Side-chain substitutions in a minibinder against BolA

The target was a BolA protein from Alphaproteobacteria. Its binding site combined an exposed β-strand with neighbouring helices and several histidines.

Target sequence: MTQENAPLTSSRAQRIEDVLRARFTPVHLDVKDDSARHAGHAGLRHQSRGPASTGETHFKVILISDTFHGLSRVQRSRAVHEALEAEFAGGLHALVLSLRTPEEQAAINAA

Starting 90-residue minibinder: QKKRYLFDAVVKKDGALYVTAEGLDGIMEAHVFNFKSAKELEDYPFEGYISKPLAKAFKKFIKKVLKKLPKFLKSDEDDHYFTIEVEVPQ

Structure prediction before any mutation:
């Protein structure tokens, strides 16, 4: 009866957004499917000839979160890929990540 | 004209590999790639996803990771991590 998030038909973009919001409680989150920009790379297309391969393999993510305080840049990217392990197992291939605290973003804006 | 990058590799105990290139100058973006096995990585066309100078440097890093991989997989312990900072010509 109730329509819940994450039915079997949810997009990977929505699942990524849900996981990142739950795990990092961001003050800003932007998740963009960037797969069309890379659609001309034949190697991935041939490897994905099975019926389950529908795209949504490349994403650009901007994530601003207080949870990154005290984490090095490498620790931040590792935390995100750990959060998204299920998506990587299911066909997510590549991410472009911008991972900052609100203070770091403010310093960039003031510069 | 060189830019600094952090290269990182996570070798999971099940054999999956996550490799990351993160720029330290200008736009601070990380490029993360996931491979299910070393075999997927050997001929991967990074030049389609990142610049040619960056791909060249990143492939050298990846060769070092792959050389260590048999030791990591035999241990059957925790994940293994390797990080370096490099300067890449533009």
């Amino acid at each position: 009866m109730t329509q819940e998030n994450a039915p079997l038909t949810s997009s990977r973009a929505q699942r990524i957004e849900d996981v990142l919001r739950a795990r990092f409680t961001p003050v800003h989150l932007d998740v963009k499917d960037d797969s069309a920009r890379h659609a001309g790379h034949a190697g991935l297309r041939h490897q994905s000839r099975g019926p389950a391969s529908t795209g949504e393999t490349h994403f650009k993510v901007i994530l601003i979160s207080d949870t990154f305080h005290g984490l090095s840049r490498v620790q931040r990217s590792r935390a995100v890929h750990e959060a998204l392990e299920a998506e990587f197992a299911g066909g997510l291939h590549a991410l472009v990540l911008s991972l900052r605290t609100p203070e770091e973003q403010a310093a960039i804006n003031a510069a | 004209q060189k830019k600094r990058y952090l290269f990182d590799a996570v070798v999971k105990k099940d054999g999956a590999l996550y490799v990351t290139a993160e720029g330290l100058d200008g736009i601070m973006e990380a490029h993360v790639f996931n491979f299910k096995s070393a075999k997927e990585l050997e001929d991967y066309p990074f030049e389609g996803y990142i610049s040619k100078p960056l791909a060249k440097a990143f492939k050298k890093f990846i060769k070092k990771v792959l050389k260590k991989l048999p030791k990591f997989l035999k241990s059957d312990e925790d994940d293994h991590y390797f990080t370096i900072e490099v300067e890449v010509p533009q």

All structures and effects on binding came from computational models of the complex, not from measurements. In the starting model, the binder's third strand paired with the target backbone at His93, Leu95 and Leu97. Its other strands faced the target helix bearing Arg73, Arg78 and His81, and a loop reached the target's His38 and His41. Each round altered the baseline, the best design up to that point.

Round 1 introduced A30E, and predicted affinity was far lower. Binder Ala30 had formed a backbone hydrogen bond with target Leu97, whereas the glutamate variant could not be placed reliably on the target. A long, charged side chain probably did not fit beside the paired strands.

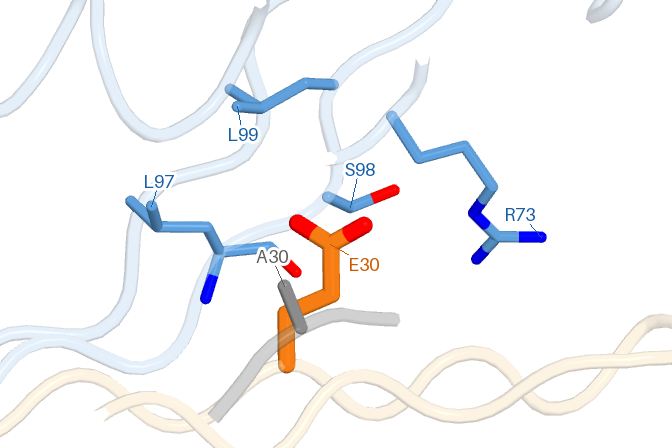
A30E beside target Arg73 and Leu97, with the old side chain gray, the new one orange and target residues blue. Each close-up shows one of several predicted models, with close polar atoms joined by dashes; the description keeps to bonds found in a majority of the models.

In round 2, F35D had a strongly negative predicted effect. Binder Phe35 had rested against target His93, but aspartate found no stable partner, and the binder's adjacent Asn34 lost a hydrogen bond to that histidine. A new bond from binder Tyr49 to target His58 did not compensate, suggesting that the aromatic surface mattered.

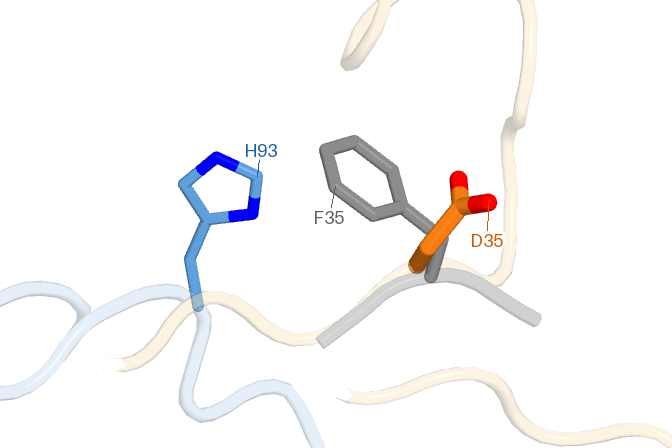
F35D beside target His93.

L24D, in round 3, was expected to reduce affinity sharply. Binder Leu24 had packed against target Arg73. Aspartate might seem a natural partner for arginine, yet it made no lasting contact, and the binder's first strand lost interactions with target Val74 and Arg78. Arginine also offers a hydrocarbon stem, which leucine may have exploited.

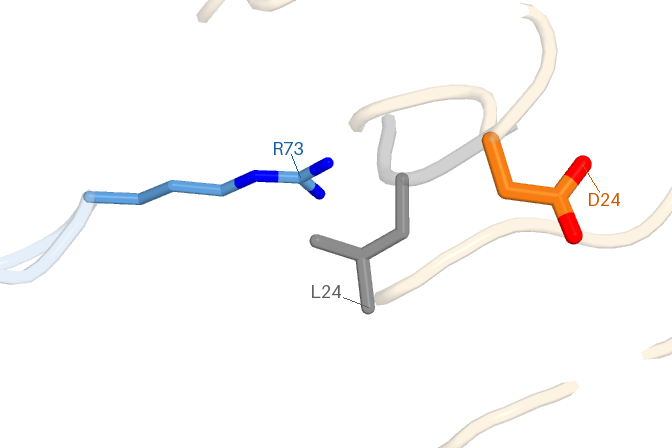
L24D beside target Arg73.

Round 4 tested E29D+F33H, which gave much lower predicted affinity. Binder Glu29 had formed a salt bridge with target Lys60 and touched Val96; the shorter aspartate did neither. Histidine only grazed target Ala94, where binder Phe33 had packed, and backbone bonding to target His93 disappeared. Either substitution could have loosened the strand pairing.

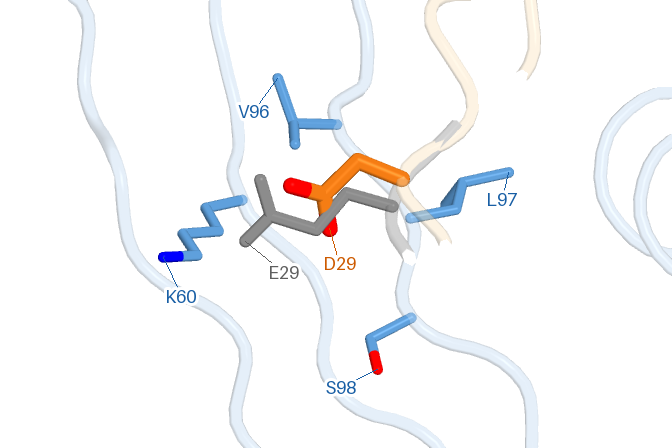
E29D with target Lys60, Val96 and Ser98.

With I27D+V32T in round 5, predicted affinity was higher, and the pair entered the baseline. Binder Ile27 had lacked a consistent partner, whereas Asp27 made a backbone-mediated hydrogen bond to target Arg100. Binder Thr32, similar in shape to valine, kept the backbone bond to target Leu95 while its packing shifted from Leu97 to Leu95. Neither substitution was tested alone, so the gain belonged to the pair.

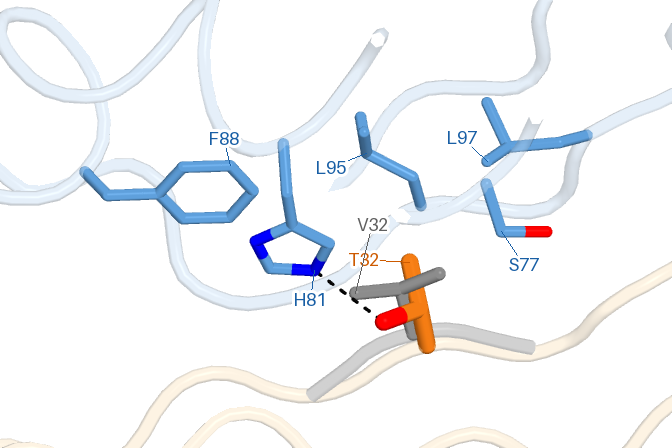
V32T with target His81, Leu95 and Leu97.

The predicted effect of L24W+Y49H in round 6 was strongly negative. Tryptophan failed to keep the contact of binder Leu24 with target Arg73. Binder Tyr49 had lain against target His38 and His58, while its replacement merely brushed Arg37. The binder's Tyr44 also lost its hydrogen bond to target His93, so several patches suffered at once.

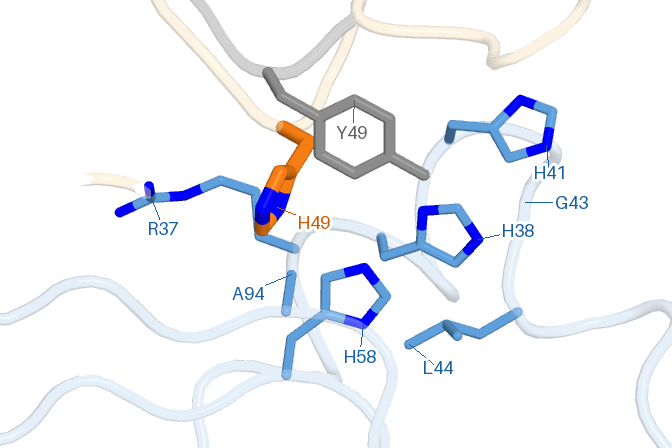
Y49H with target Arg37, His38 and His58.

Round 7 combined Y49S+Y81E and lowered predicted affinity greatly. Serine scarcely reached target His38 and His58. Binder Glu81 replaced tyrosine's packing on target Arg78 with a salt bridge, but binder Val10 and Thr83 lost their hold on that arginine. The added charge pair apparently could not offset the lost contacts.

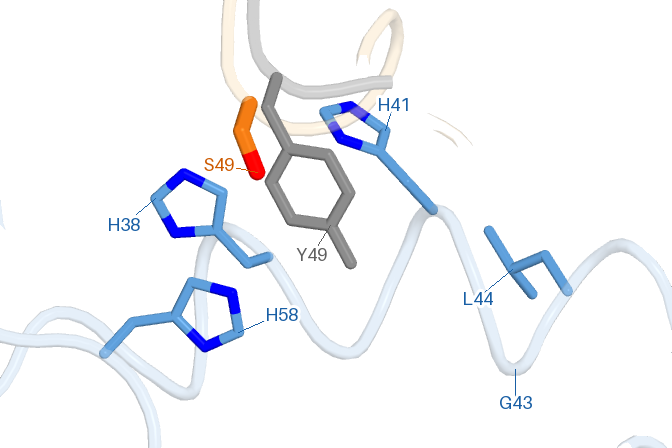
Y49S with target His38, His41 and His58.

In round 8, E22R+E29Y was expected to reduce affinity substantially. The binder's Glu22 and Glu29 had formed salt bridges with target Arg73 and Lys60, respectively. Both replacements still packed against those residues, and arginine added a hydrogen bond to target Ser77, but both bridges were gone. This suggested that charge complementarity mattered in at least one of the two places.

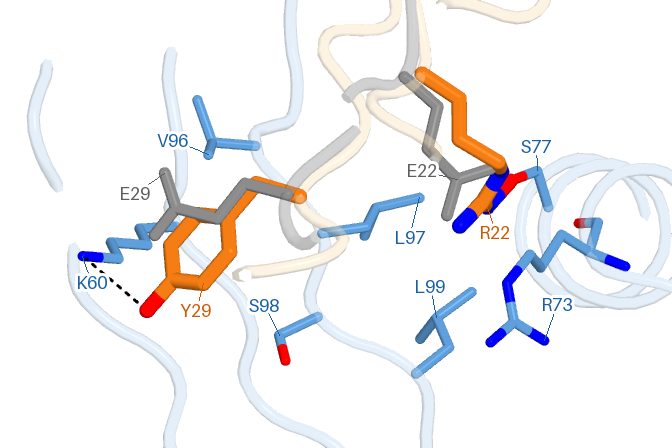
E22R+E29Y with target Lys60, Arg73, Ser77 and Val96.

L24F followed in round 9, with far lower predicted affinity. Phenylalanine made only marginal contact with target Arg73, and packing was also lost between binder Met28 and that arginine, and between binder Thr32 and target Leu95. Together with the aspartate and tryptophan variants, this implied that leucine's shape counted as well as its hydrophobicity.

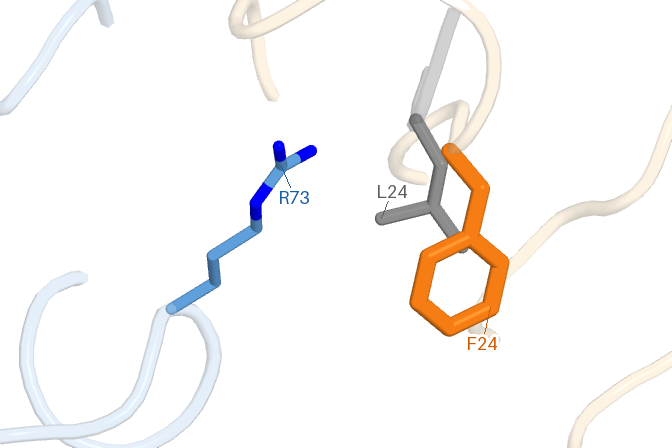
L24F beside target Arg73.

Round 10 introduced N34Y, which was expected to enhance affinity and joined the baseline. Like asparagine, binder Tyr34 packed against target Phe88 and maintained backbone hydrogen bonding with His93. Nearby, binder Thr32 no longer packed on target Leu95, and in this model it lay against His81 and hydrogen-bonded to it. An aromatic ring may have covered target Phe88 better, although the unchanged partners of position 34 left the reason open.

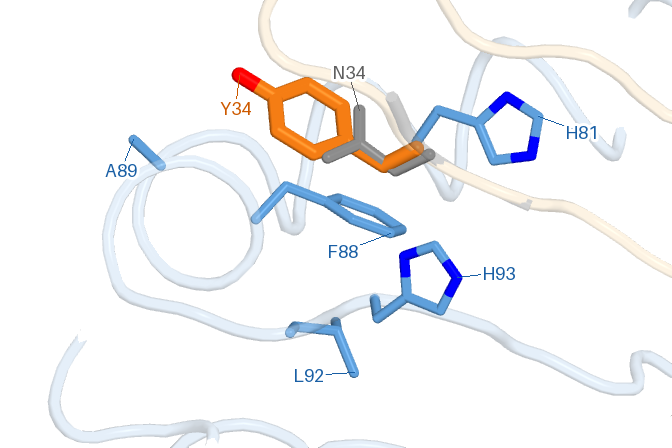
N34Y with target Phe88, Ala89 and His93.

M28L left predicted affinity about the same in round 11 and was not retained. Binder Met28 had touched target Arg73, whereas leucine touched Ile108, and binder Asp27 lost its bond to target Arg100. The exchange seemed roughly even.

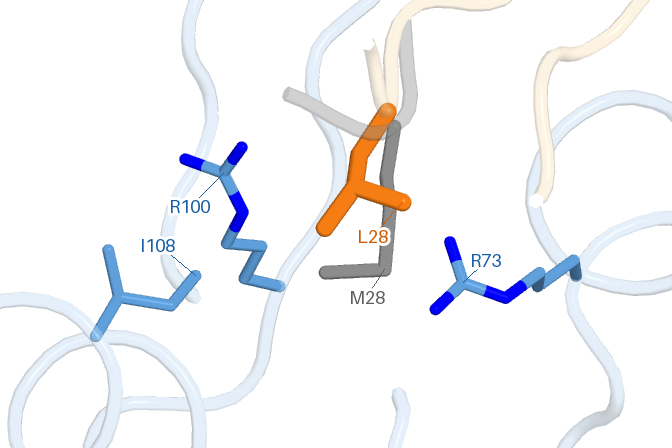
M28L with target Arg73, Arg100 and Ile108.

In round 12, the predicted effect of E29R+H31F was essentially neutral, so the baseline stood. Both new side chains packed on target Val96, as their predecessors had, but the salt bridge to target Lys60 was lost. That bridge therefore appeared dispensable, unless the phenylalanine made up for it.

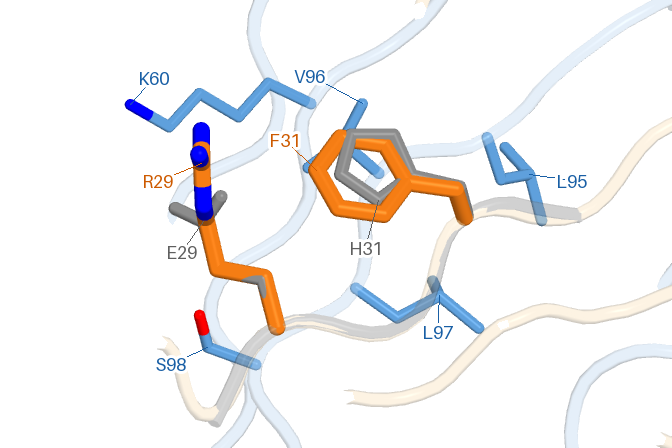
E29R+H31F with target Lys60 and Val96.

Round 13 tested T20L, and predicted affinity was lower. Binder Thr20 had only skimmed target His81, and leucine likewise made glancing contact with Ser77 and His81. Binder Gly23 and Thr32 actually gained interactions, so the contacts did not explain the decline.

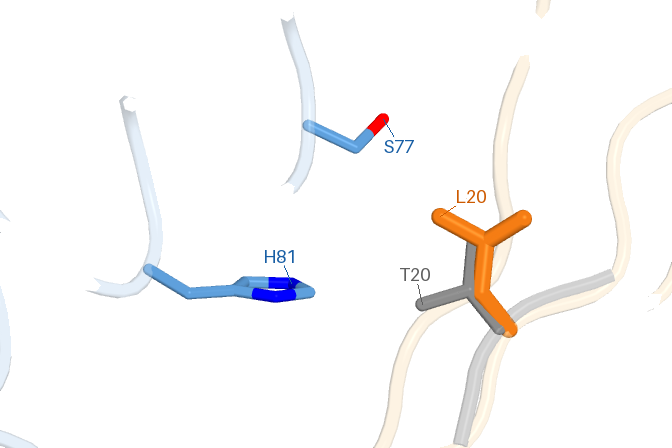
T20L with target Ser77 and His81.

M28G, in round 14, made little difference to predicted affinity and was not carried forward. Glycine gave up methionine's packing on target Arg73 but formed a backbone hydrogen bond to Arg100. Binder Gly23 gained a bond to target Arg73, while binder Gly48 lost one to target His41. As with leucine, alternative contacts seemed to cover for the missing methionine.

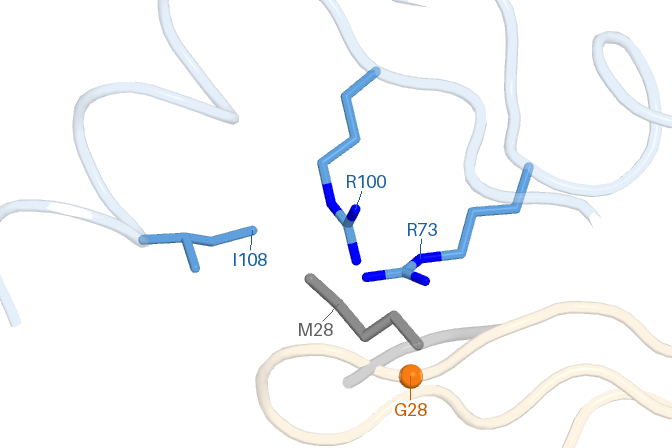
M28G with target Arg73, Arg100 and Ile108.

For T32Y+P45T in round 15, predicted affinity fell steeply. Binder Tyr32 preserved threonine's hydrogen bonds and added packing against target Phe88, Leu95 and Leu97. However, binder Pro45 had nestled against target Ala42, Gly43 and His46, where threonine held no contact, and binder Val10 came away from target Arg78. Losing the rigid proline may have unsettled the loop, or the bulky tyrosine may have displaced the sheet.

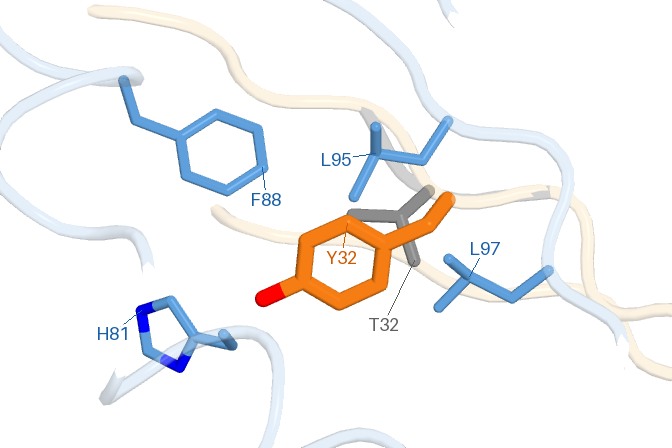
T32Y with target His81, Phe88, Leu95 and Leu97.

Round 16 introduced D8A, with a negative predicted effect. Binder Asp8 had packed against target Val74 and formed a salt bridge with Arg78. Alanine hardly reached the valine and could not pair with the arginine, which also lost its hydrogen bond to binder Thr83. The aspartate may have held that arginine in position for its other partners.

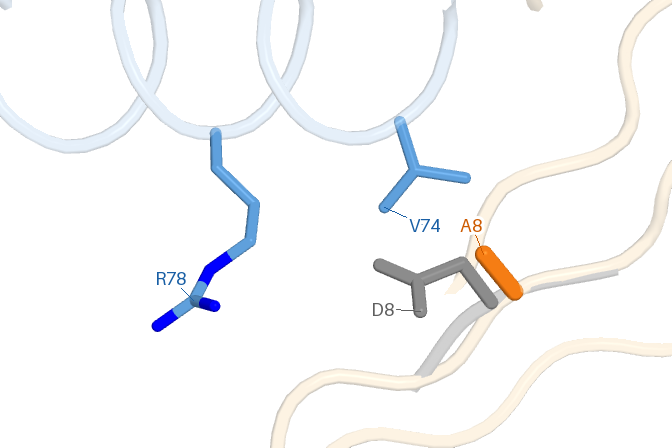
D8A with target Val74 and Arg78.

The best design overall carried I27D+V32T+N34Y. Its interface was modelled with confidence, and its predicted affinity was far higher than that of the starting design.

Final sequence: QKKRYLFDAVVKKDGALYVTAEGLDGDMEAHTFYFKSAKELEDYPFEGYISKPLAKAFKKFIKKVLKKLPKFLKSDEDDHYFTIEVEVPQ

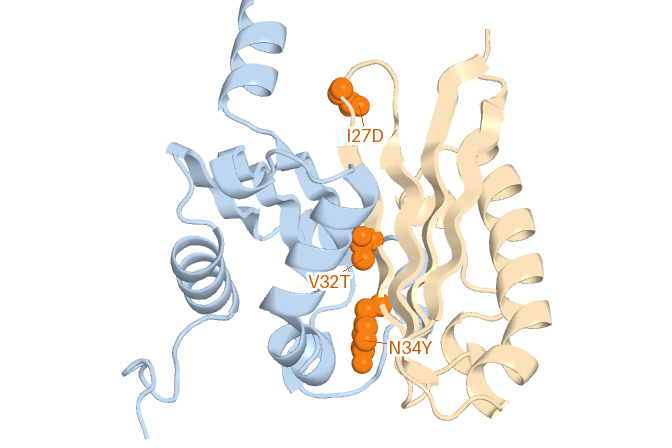
The final complex, with the target pale blue, the binder pale orange and the side chains of I27D+V32T+N34Y as orange spheres.

Taken together, the predictions favored a binder whose third strand paired with the target from His93 to Leu97. Along that binder strand, they favored a small alanine at position 30 and aromatic rings at 34 and 35, facing target Phe88 and His93. Binder Thr32 and Asp27 were favored as a pair. Against the target helix, the preferred binder residues were an acidic side chain at position 8 for target Arg78 and leucine at 24 for target Arg73. Evidence from double substitutions, and therefore less certain, supported keeping the binder's acidic Glu22 and the rings of Phe33, Pro45, Tyr49 and Tyr81.

Binder position 28 tolerated change, as did 29 and 31 in a variant that preserved their packing on target Val96. The models disfavored acidic residues at binder positions 24, 30 and 35, aromatic bulk at 24 and leucine at 20. They also gave no reward to variants that gained a salt bridge or extra packing while loosening the existing contacts around target Arg78.